Biochemist: How does a nanobody grip a site where charged side chains and polar loops lie among methionine and tyrosine surfaces? That is the problem posed by our target, a bacterial DUF5329 domain-containing protein.

The target sequence is: MPHSRKLRSLLGALLLISMGAQAAVDEKAQREITQLLDFVEHSGCQFIRNGSEYPAAEARAHLQKKLDYLENKNMVSSAEDFIERAATKSSMSGQRYQVDCPAGKQDSSAWLNDELKRLRQPQ

The starting nanobody is: EVQLVESGGGLVQPGGSLTLSCAASGFTFSDYEFAWYRQAPGKKRELVAYISSRGSTKYMKSVKGRFTISRDNAKNSVYLQMNSLRAEDTAVYYCAAAEEGRGDDYWGQGTLVTVSS

The predicted pose of the binder on its target:
Amino acid sequence: MPHSRKLRSLLGALLLISMGAQAAVDEKAQREITQLLDFVEHSGCQFIRNGSEYPAAEARAHLQKKLDYLENKNMVSSAEDFIERAATKSSMSGQRYQVDCPAGKQDSSAWLNDELKRLRQPQ
Amino acid sequence: EVQLVESGGGLVQPGGSLTLSCAASGFTFSDYEFAWYRQAPGKKRELVAYISSRGSTKYMKSVKGRFTISRDNAKNSVYLQMNSLRAEDTAVYYCAAAEEGRGDDYWGQGTLVTVSS
């Protein structure tokens, strides 16, 4: 019974690497999510939630409350998770969130995913 | 801490009316959205009516025009006025609450509505 399985039983070290990788993803996710929240706040758009329009600052505050909840539950591991779970639709009403900008109205999730792609482009 | 207590359920004839009440405590009521759900035996729980923190409403198709959700922030209460009741409205009705933007829902224990045909 060779020690090749015991090298793979160094999963404790792999688990530490996995925990480190989760920390790195969490740190990257946190930076990207902060950038998305700043983007929302400074967008000059109106935000439609459950049939009402909200100015950008209130939309930022609403998304911050959802982020705090998701982080406390360990339910956010990426900016994509944040967009899907916080910025896509009301969990209670099922209504999709929308953003109304000078260029037109669209789903908030699509709008934020586009910004996430821009944030990830090399200079 | 957060408590939702439904009342007003009972037996009613088809075409009749009932008002359900949901008394809420343990949070800042005006920050919360509310919904009424119902569940008939052997069926999935379904959203009946929704009211946002700003008073915006949504109804399931089969109850629109017959049911009205409302809120009274001074009394920390949510209501469901049910008119023109039908046999298919028979269910346990649940009040649910969440702070807008949060994923945790709080639920009451339910109140039974029986519409006898």
């Amino acid at each position: 019974m060779p020690h090749s399985r015991k090298l793979r039983s160094l999963l404790g070290a792999l688990l530490l690497i996995s925990m480190g990788a989760q920390a790195a993803v969490d740190e990257k996710a946190q930076r990207e999510i902060t950038q998305l929240l700043d983007f929302v706040e400074h967008s000059g758009c109106q935000f439609i939630r459950n049939g009402s329009e909200y100015p950008a600052a209130e939309a930022r505050a609403h998304l911050q409350k959802k982020l705090d909840y998701l982080e406390n539950k360990n339910m956010v591991s990426s900016a994509e998770d944040f967009i899907e779970r916080a910025a896509t639709k009301s969990s209670m009403s099922g209504q999709r969130y929308q953003v109304d900008c000078p260029a037109g109205k669209q789903d908030s999730s699509a709008w934020l995913n586009d910004e996430l792609k821009r944030l990830r482009q090399p200079q | 801490e957060v408590q939702l207590v439904e009342s007003g359920g009972g037996l009613v004839q088809p075409g009749g009316s009932l008002t359900l009440s949901c008394a809420a405590s343990g949070f800042t009521f005006s920050d919360y959205e509310f919904a009424w759900y119902r569940q008939a035996p052997g069926k999935k729980r379904e959203l009946v009516a929704y009211i946002s923190s700003r008073g915006s409403t949504k109804y399931m198709k089969s109850v629109k025009g017959r049911f009205t959700i409302s809120r009274d922030n001074a009394k920390n209460s949510v209501y469901l006025q049910m008119n023109s009741l039908r046999a298919e409205d028979t269910a346990v009705y649940y009040c649910a609450a969440a702070e807008e933007g949060r994923g945790d829902d709080y639920w009451g224990q339910g109140t039974l509505v029986t519409v006898s045909s």

Structural biologist: It has to cover nonpolar surface while finding partners for the polar groups it takes away from water. All the structures and shifts in binding here are computed, not measured. Numbering runs sequentially along each chain, without an antibody scheme, and the starting design is our first running best.

Biochemist: Would Tyr50Ser, in the binder's CDR2 loop, disrupt binding?

Structural biologist: Yes, predicted binding is severely disrupted. Tyr50 hydrogen-bonds to target Asn50 and lies against Asn50, Met92 and Ser93. Serine yields no reliable model of the complex, probably because it cannot fill the ring's space.

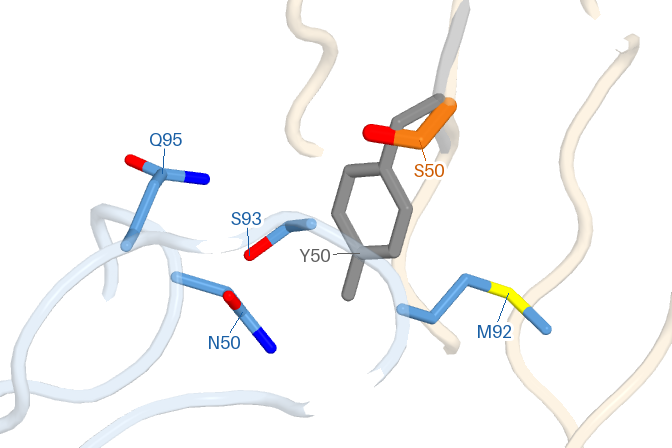
Tyr50Ser overlaid on the earlier pose, with the old side chain gray, the new one orange, and target Asn50, Met92, Ser93 and Gln95 blue. The close-ups each come from a single predicted structure, whose polar contacts are dashed; a bond that most other predictions lack is treated as absent in the text.

Biochemist: True or false: with Arg102Asp, in CDR3, the nanobody binds less well than the running best.

Structural biologist: False; it is predicted to bind about as well. Arginine rests on target Tyr69, while aspartate only grazes Tyr69 and Ser91. The positive charge seems dispensable, but without a gain the change is not kept.

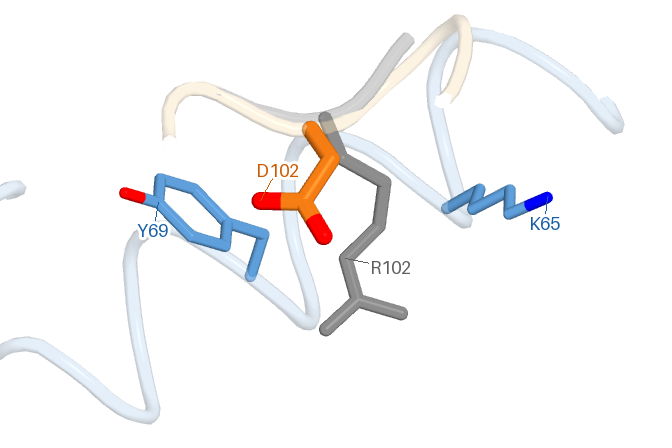
Arg102Asp beside target Lys65 and Tyr69.

Biochemist: What does Arg54Gly do to binding?

Structural biologist: It weakens predicted binding. This CDR2 arginine forms a salt bridge with target Glu58, hydrogen-bonds to the Glu53 backbone and leans on Tyr54. Glycine has no side chain for these jobs, and the variant's placement is uncertain.

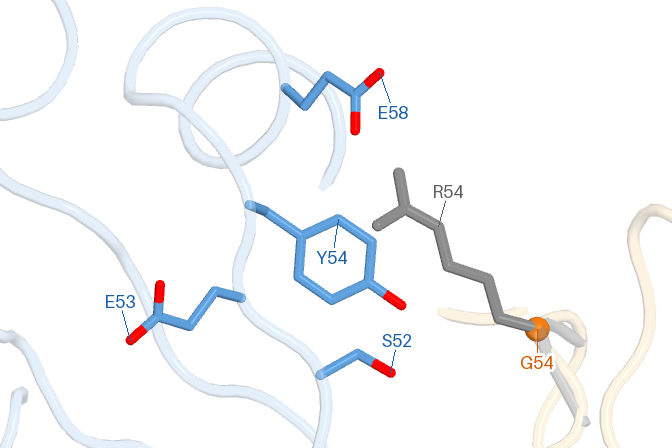
Arg54Gly overlaid on the earlier pose, near target Glu53, Tyr54 and Glu58.

Biochemist: Is Arg54Gln a gain or a loss, in your view?

Structural biologist: Seemingly a loss, by the prediction. No dependable pose emerges. Glutamine can donate hydrogen bonds, but it is shorter and neutral, so it presumably cannot replace arginine's pairing with target Glu58.

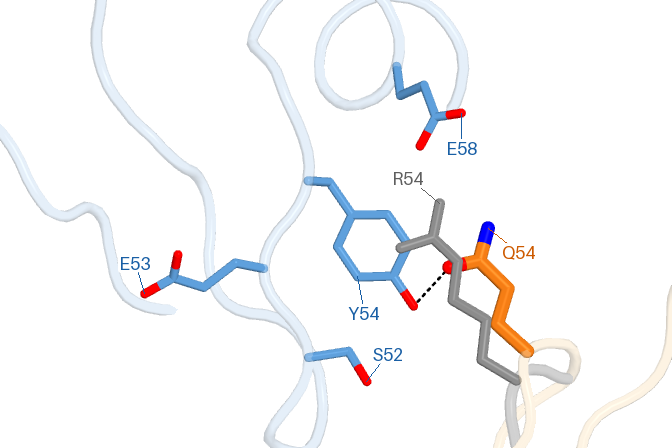
Arg54Gln with target Glu53, Tyr54 and Glu58.

Biochemist: Would Gly103Gln, in CDR3, disrupt binding?

Structural biologist: No, modelled binding looks undisturbed. Glycine just brushes target Tyr69, whereas glutamine lies against Lys66 and Tyr69 and hydrogen-bonds to the Arg85 backbone. The added contacts bring no clear benefit, so glycine stays.

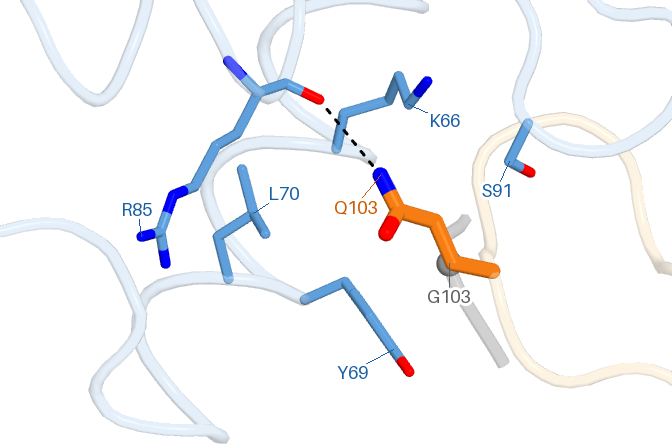
Gly103Gln among target Lys66, Tyr69 and Arg85.

Biochemist: True or false: Asp104Glu falls short of the running best.

Structural biologist: False; computed binding is about the same. Asp104, in CDR3, touches target Tyr69 and hydrogen-bonds to it. Glutamate keeps the contact and the charge without that bond, suggesting the bond is not essential. Aspartate remains.

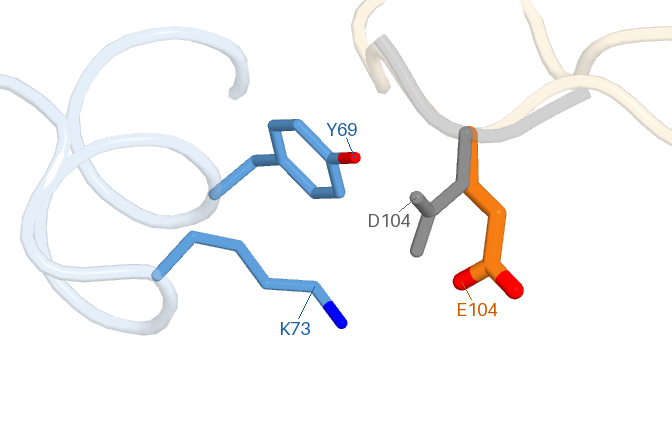
Asp104Glu near target Tyr69 and Lys73.

Biochemist: What does Asp104Phe do?

Structural biologist: It weakens predicted binding. A ring might seem a natural partner for target Tyr69, yet the variant finds no convincing pose. Since glutamate is tolerated, I infer that this position prefers an acid.

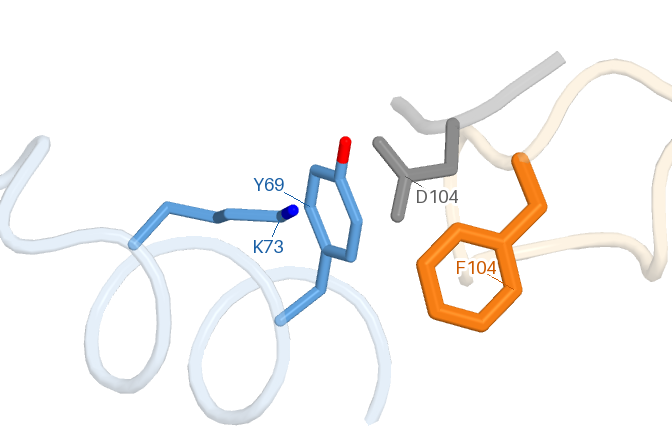
Asp104Phe near target Tyr69 and Lys73.

Biochemist: Would you call Ala98Tyr a gain or a loss?

Structural biologist: A predicted loss. This CDR3 alanine makes only glancing contact with target Met92. With tyrosine the complex cannot be placed reliably, perhaps because there is too little room for a ring.

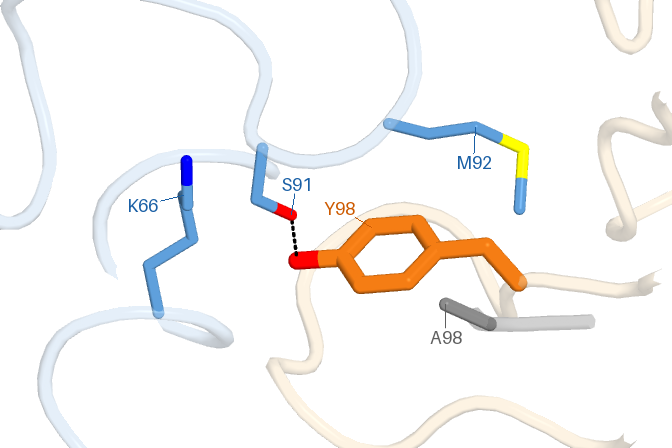
Ala98Tyr with target Lys66, Ser91 and Met92.

Biochemist: Would Glu33His, in CDR1, disrupt binding?

Structural biologist: Yes, the expected loss is large. Glu33 hydrogen-bonds to target Asn50 and sits against Met92, linking two target loops. Histidine gives no trustworthy pose; its stiffer, largely neutral side chain may be unable to serve both.

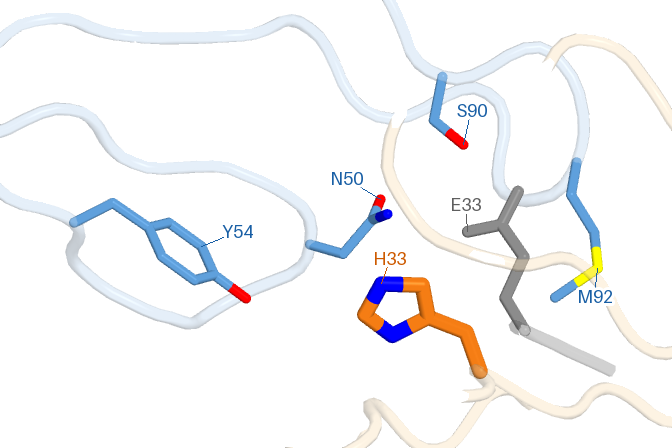
Glu33His with target Asn50, Tyr54 and Met92.

Biochemist: True or false: with Arg54Asn, binding no longer matches the running best.

Structural biologist: True, it is predicted to bind less well, and the pose is unresolved. Like glycine and glutamine, asparagine lacks the reach and charge that arginine apparently needs to engage target Glu53, Tyr54 and Glu58. The starting design is still the running best.

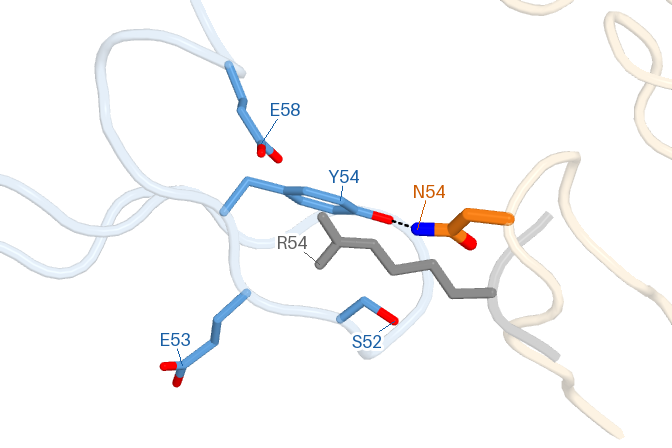
Arg54Asn with target Glu53, Tyr54 and Glu58.

Biochemist: What does Asp105Tyr, in CDR3, do to binding?

Structural biologist: It strengthens predicted binding. Aspartate scarcely reaches target Met92. Tyrosine settles against it and hydrogen-bonds to the Ser91 side chain and the backbones of Ser91 and Met92. A ring tipped with a hydroxyl seems to suit this partly greasy, partly polar loop. This variant becomes the running best.

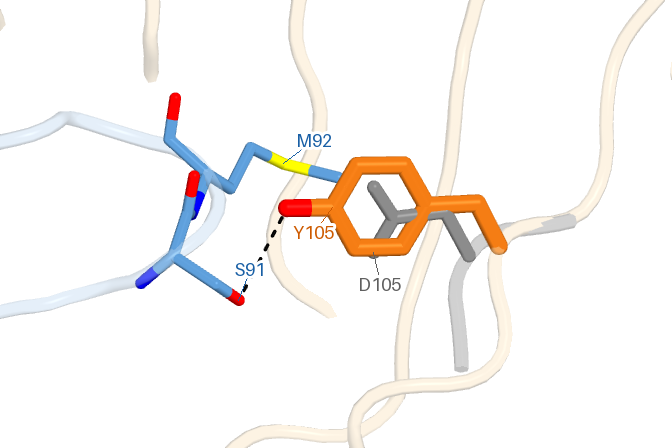
Asp105Tyr beside target Ser91 and Met92.

Biochemist: Is Lys58Leu, in CDR2, a gain or a loss?

Structural biologist: A loss, as modelled. Lysine hydrogen-bonds to the backbone of target Ser93 and touches Gln95. Leucine contacts Asn50 and Gln95 but cannot make that bond, which may be the cost. Elsewhere, binder Tyr37 gains a hydrogen bond to the Met92 backbone, while binder Gly101 loses its backbone bond with target Lys66.

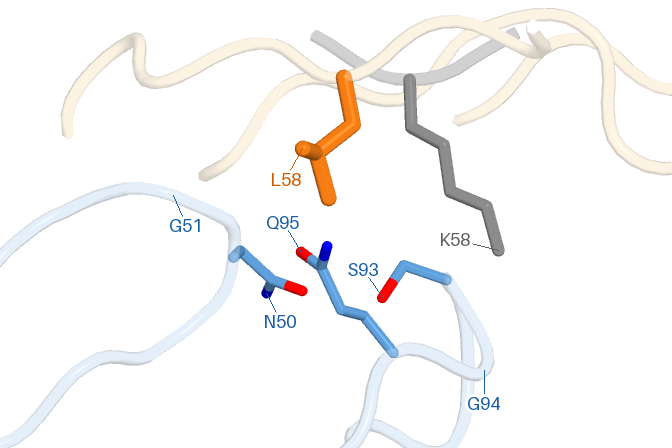
Lys58Leu among target Asn50, Ser93 and Gln95.

Biochemist: Would Glu100Asp, in CDR3, disrupt binding?

Structural biologist: No, predicted binding holds steady. Either acid forms a salt bridge with target Arg49, so the shorter reach seems sufficient. Binder Gly101 again loses its bond with target Lys66, which suggests that bond matters little. Glutamate stays.

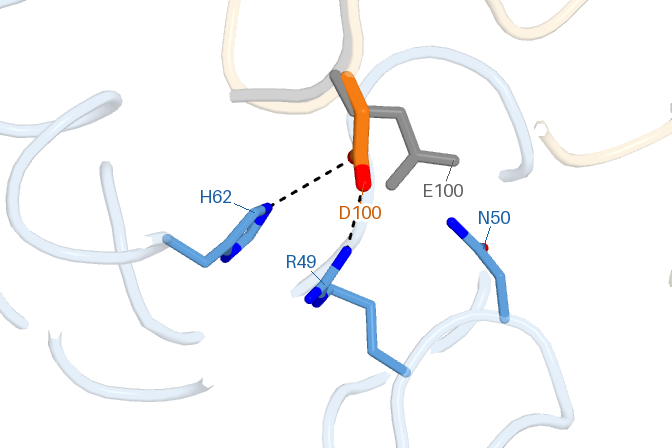
Glu100Asp with target Arg49, Asn50 and His62.

Biochemist: True or false: with Arg102Leu, the nanobody binds less well than the running best.

Structural biologist: False; it is predicted to bind better. In the running best, arginine only skims target Tyr69, whereas leucine nestles against Lys65, Lys66 and Tyr69. The lysines' hydrocarbon stems and the ring probably offer it a nonpolar patch. Binder Glu100 also gains a hydrogen bond to target Asn50, and the binder's Asp104 backbone gains one to Tyr69, though the Gly101 bond is lost. Leu102 is carried forward with Tyr105.

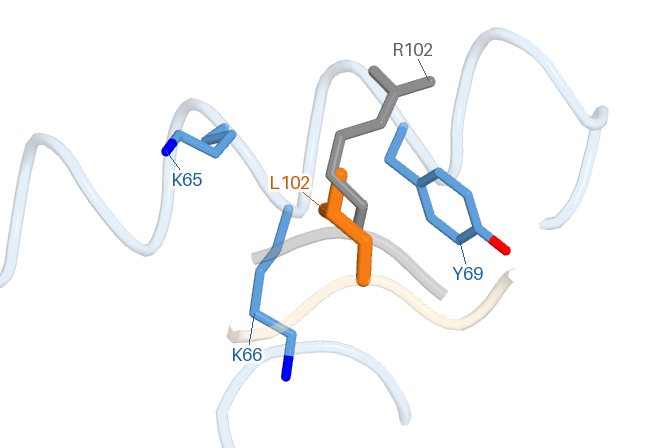
Arg102Leu beside target Lys65, Lys66 and Tyr69.

Biochemist: What does Tyr50His do?

Structural biologist: It weakens computed binding. Histidine still lies against target Asn50, Met92 and Ser93, but tyrosine's hydrogen bond to Asn50 disappears, as does the bond from binder Lys58 to the Ser93 backbone. A ring alone is apparently not enough.

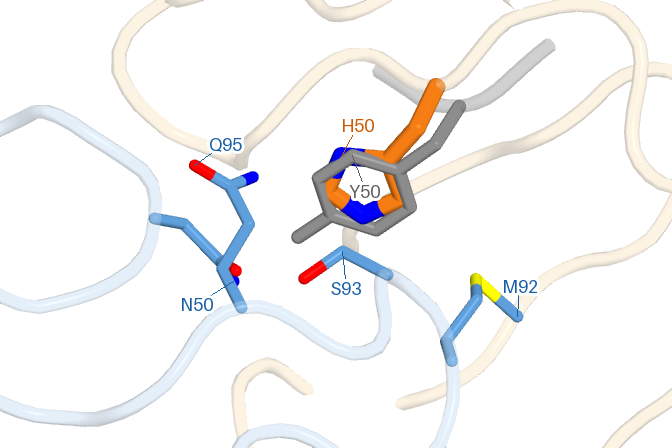
Tyr50His with target Asn50, Met92 and Ser93.

Biochemist: In your view, is Tyr105Val a gain or a loss?

Structural biologist: A large predicted loss. Valine still touches target Met92 but gives up tyrosine's hydrogen bonds to Ser91 and Met92. Binder Ser56 also loses its bond to the target's Asn50 backbone, although binder Tyr37 gains one to the Met92 backbone. Tyrosine's reach and hydroxyl probably matter beyond simple nonpolar contact.

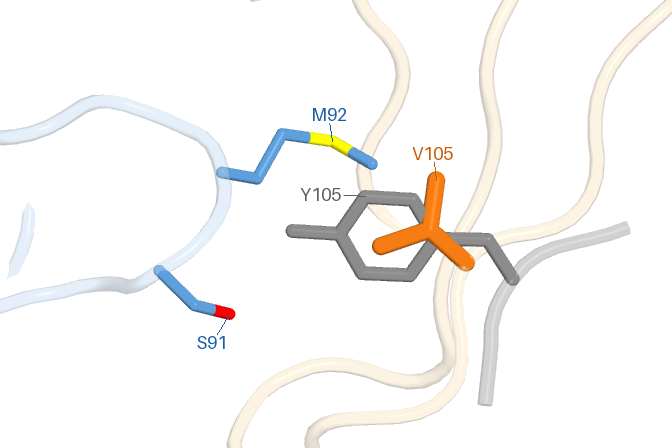
Tyr105Val beside target Ser91 and Met92.

Biochemist: Would Ala97Val, at the base of CDR3, disrupt binding?

Structural biologist: Yes, modelled binding drops sharply. Both residues make only marginal contact with target Met92, so the contacts do not explain this trial. A branched side chain might crowd the binder's own loop.

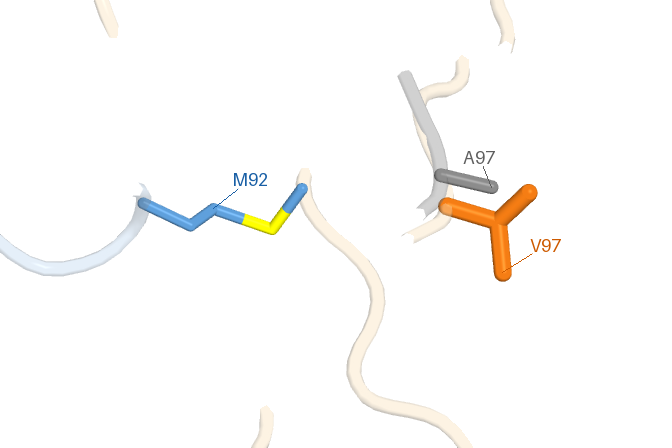
Ala97Val near target Met92.

Biochemist: True or false: with Asp104Ile, binding falls below the running best.

Structural biologist: True, far below in the prediction. By now Asp104 hydrogen-bonds to target Tyr69 through both backbone and side chain, and forms a salt bridge with Lys73. Isoleucine merely rests on Tyr69, and a new contact between binder Tyr105 and target Ser91 does not compensate. As with phenylalanine, losing the acid is the likely cause.

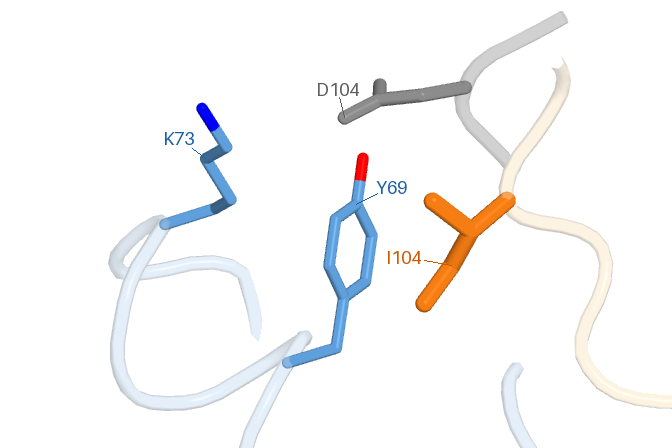
Asp104Ile near target Tyr69 and Lys73.

Biochemist: What does Ser53Val, in CDR2, do to binding?

Structural biologist: It strengthens predicted binding, and the change is kept. Serine has no consistent target contact, valine only brushes target Tyr54, and binder Glu100 loses its hydrogen bond to target Asn50. These contacts do not account for the gain; valine might help shape the loop next to binder Arg54.

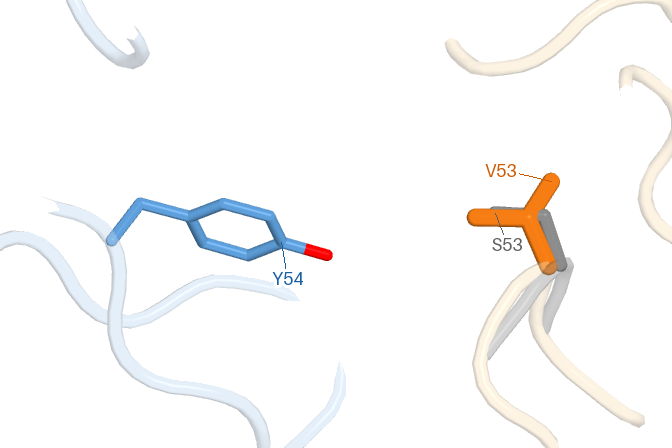
Ser53Val near target Tyr54.

Biochemist: Which design is best overall?

Structural biologist: The one carrying Ser53Val + Arg102Leu + Asp105Tyr. It is predicted to bind far better than the start, and its interface is modelled with confidence.

Its sequence is: EVQLVESGGGLVQPGGSLTLSCAASGFTFSDYEFAWYRQAPGKKRELVAYISVRGSTKYMKSVKGRFTISRDNAKNSVYLQMNSLRAEDTAVYYCAAAEEGLGDYYWGQGTLVTVSS

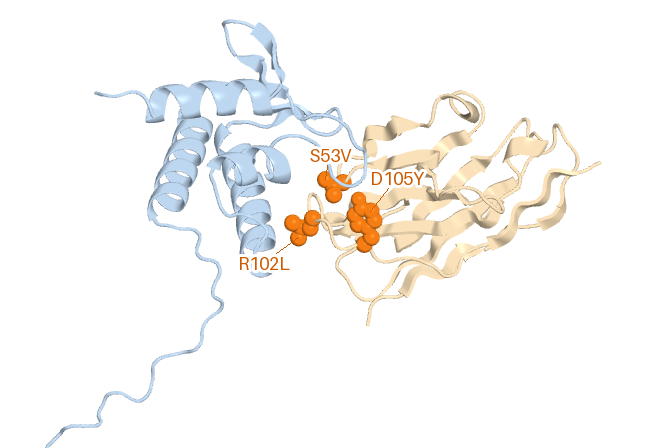
The whole final complex, with the target pale blue, the binder pale orange, and the side chains from Ser53Val + Arg102Leu + Asp105Tyr as orange spheres.

Biochemist: So what does this target want from a binder?

Structural biologist: The predictions favor tyrosines at binder positions 50 and 105, both lying against target Met92 while hydrogen-bonding to the target's loops. Binder Glu33 belongs beside that methionine too, although its bond to target Asn50 is absent from the final model, and binder Lys58 supplies a donor for the Ser93 backbone.

Around that center, they favor matched charges: binder Arg54 for target Glu58, an acid at 100 for target Arg49, and an acid at 104 near target Tyr69 and Lys73. Leucine at 102 suits the patch formed by target Lys65, Lys66 and Tyr69, and valine is preferred at 53 for less clear reasons.

On the binder, they argue against shrinking either tyrosine, putting histidine at 33, replacing Arg54 or Lys58 with neutral residues, making 104 hydrophobic, or enlarging Ala97 and Ala98. Nonpolar contact appears to help where it preserves the main polar partnerships.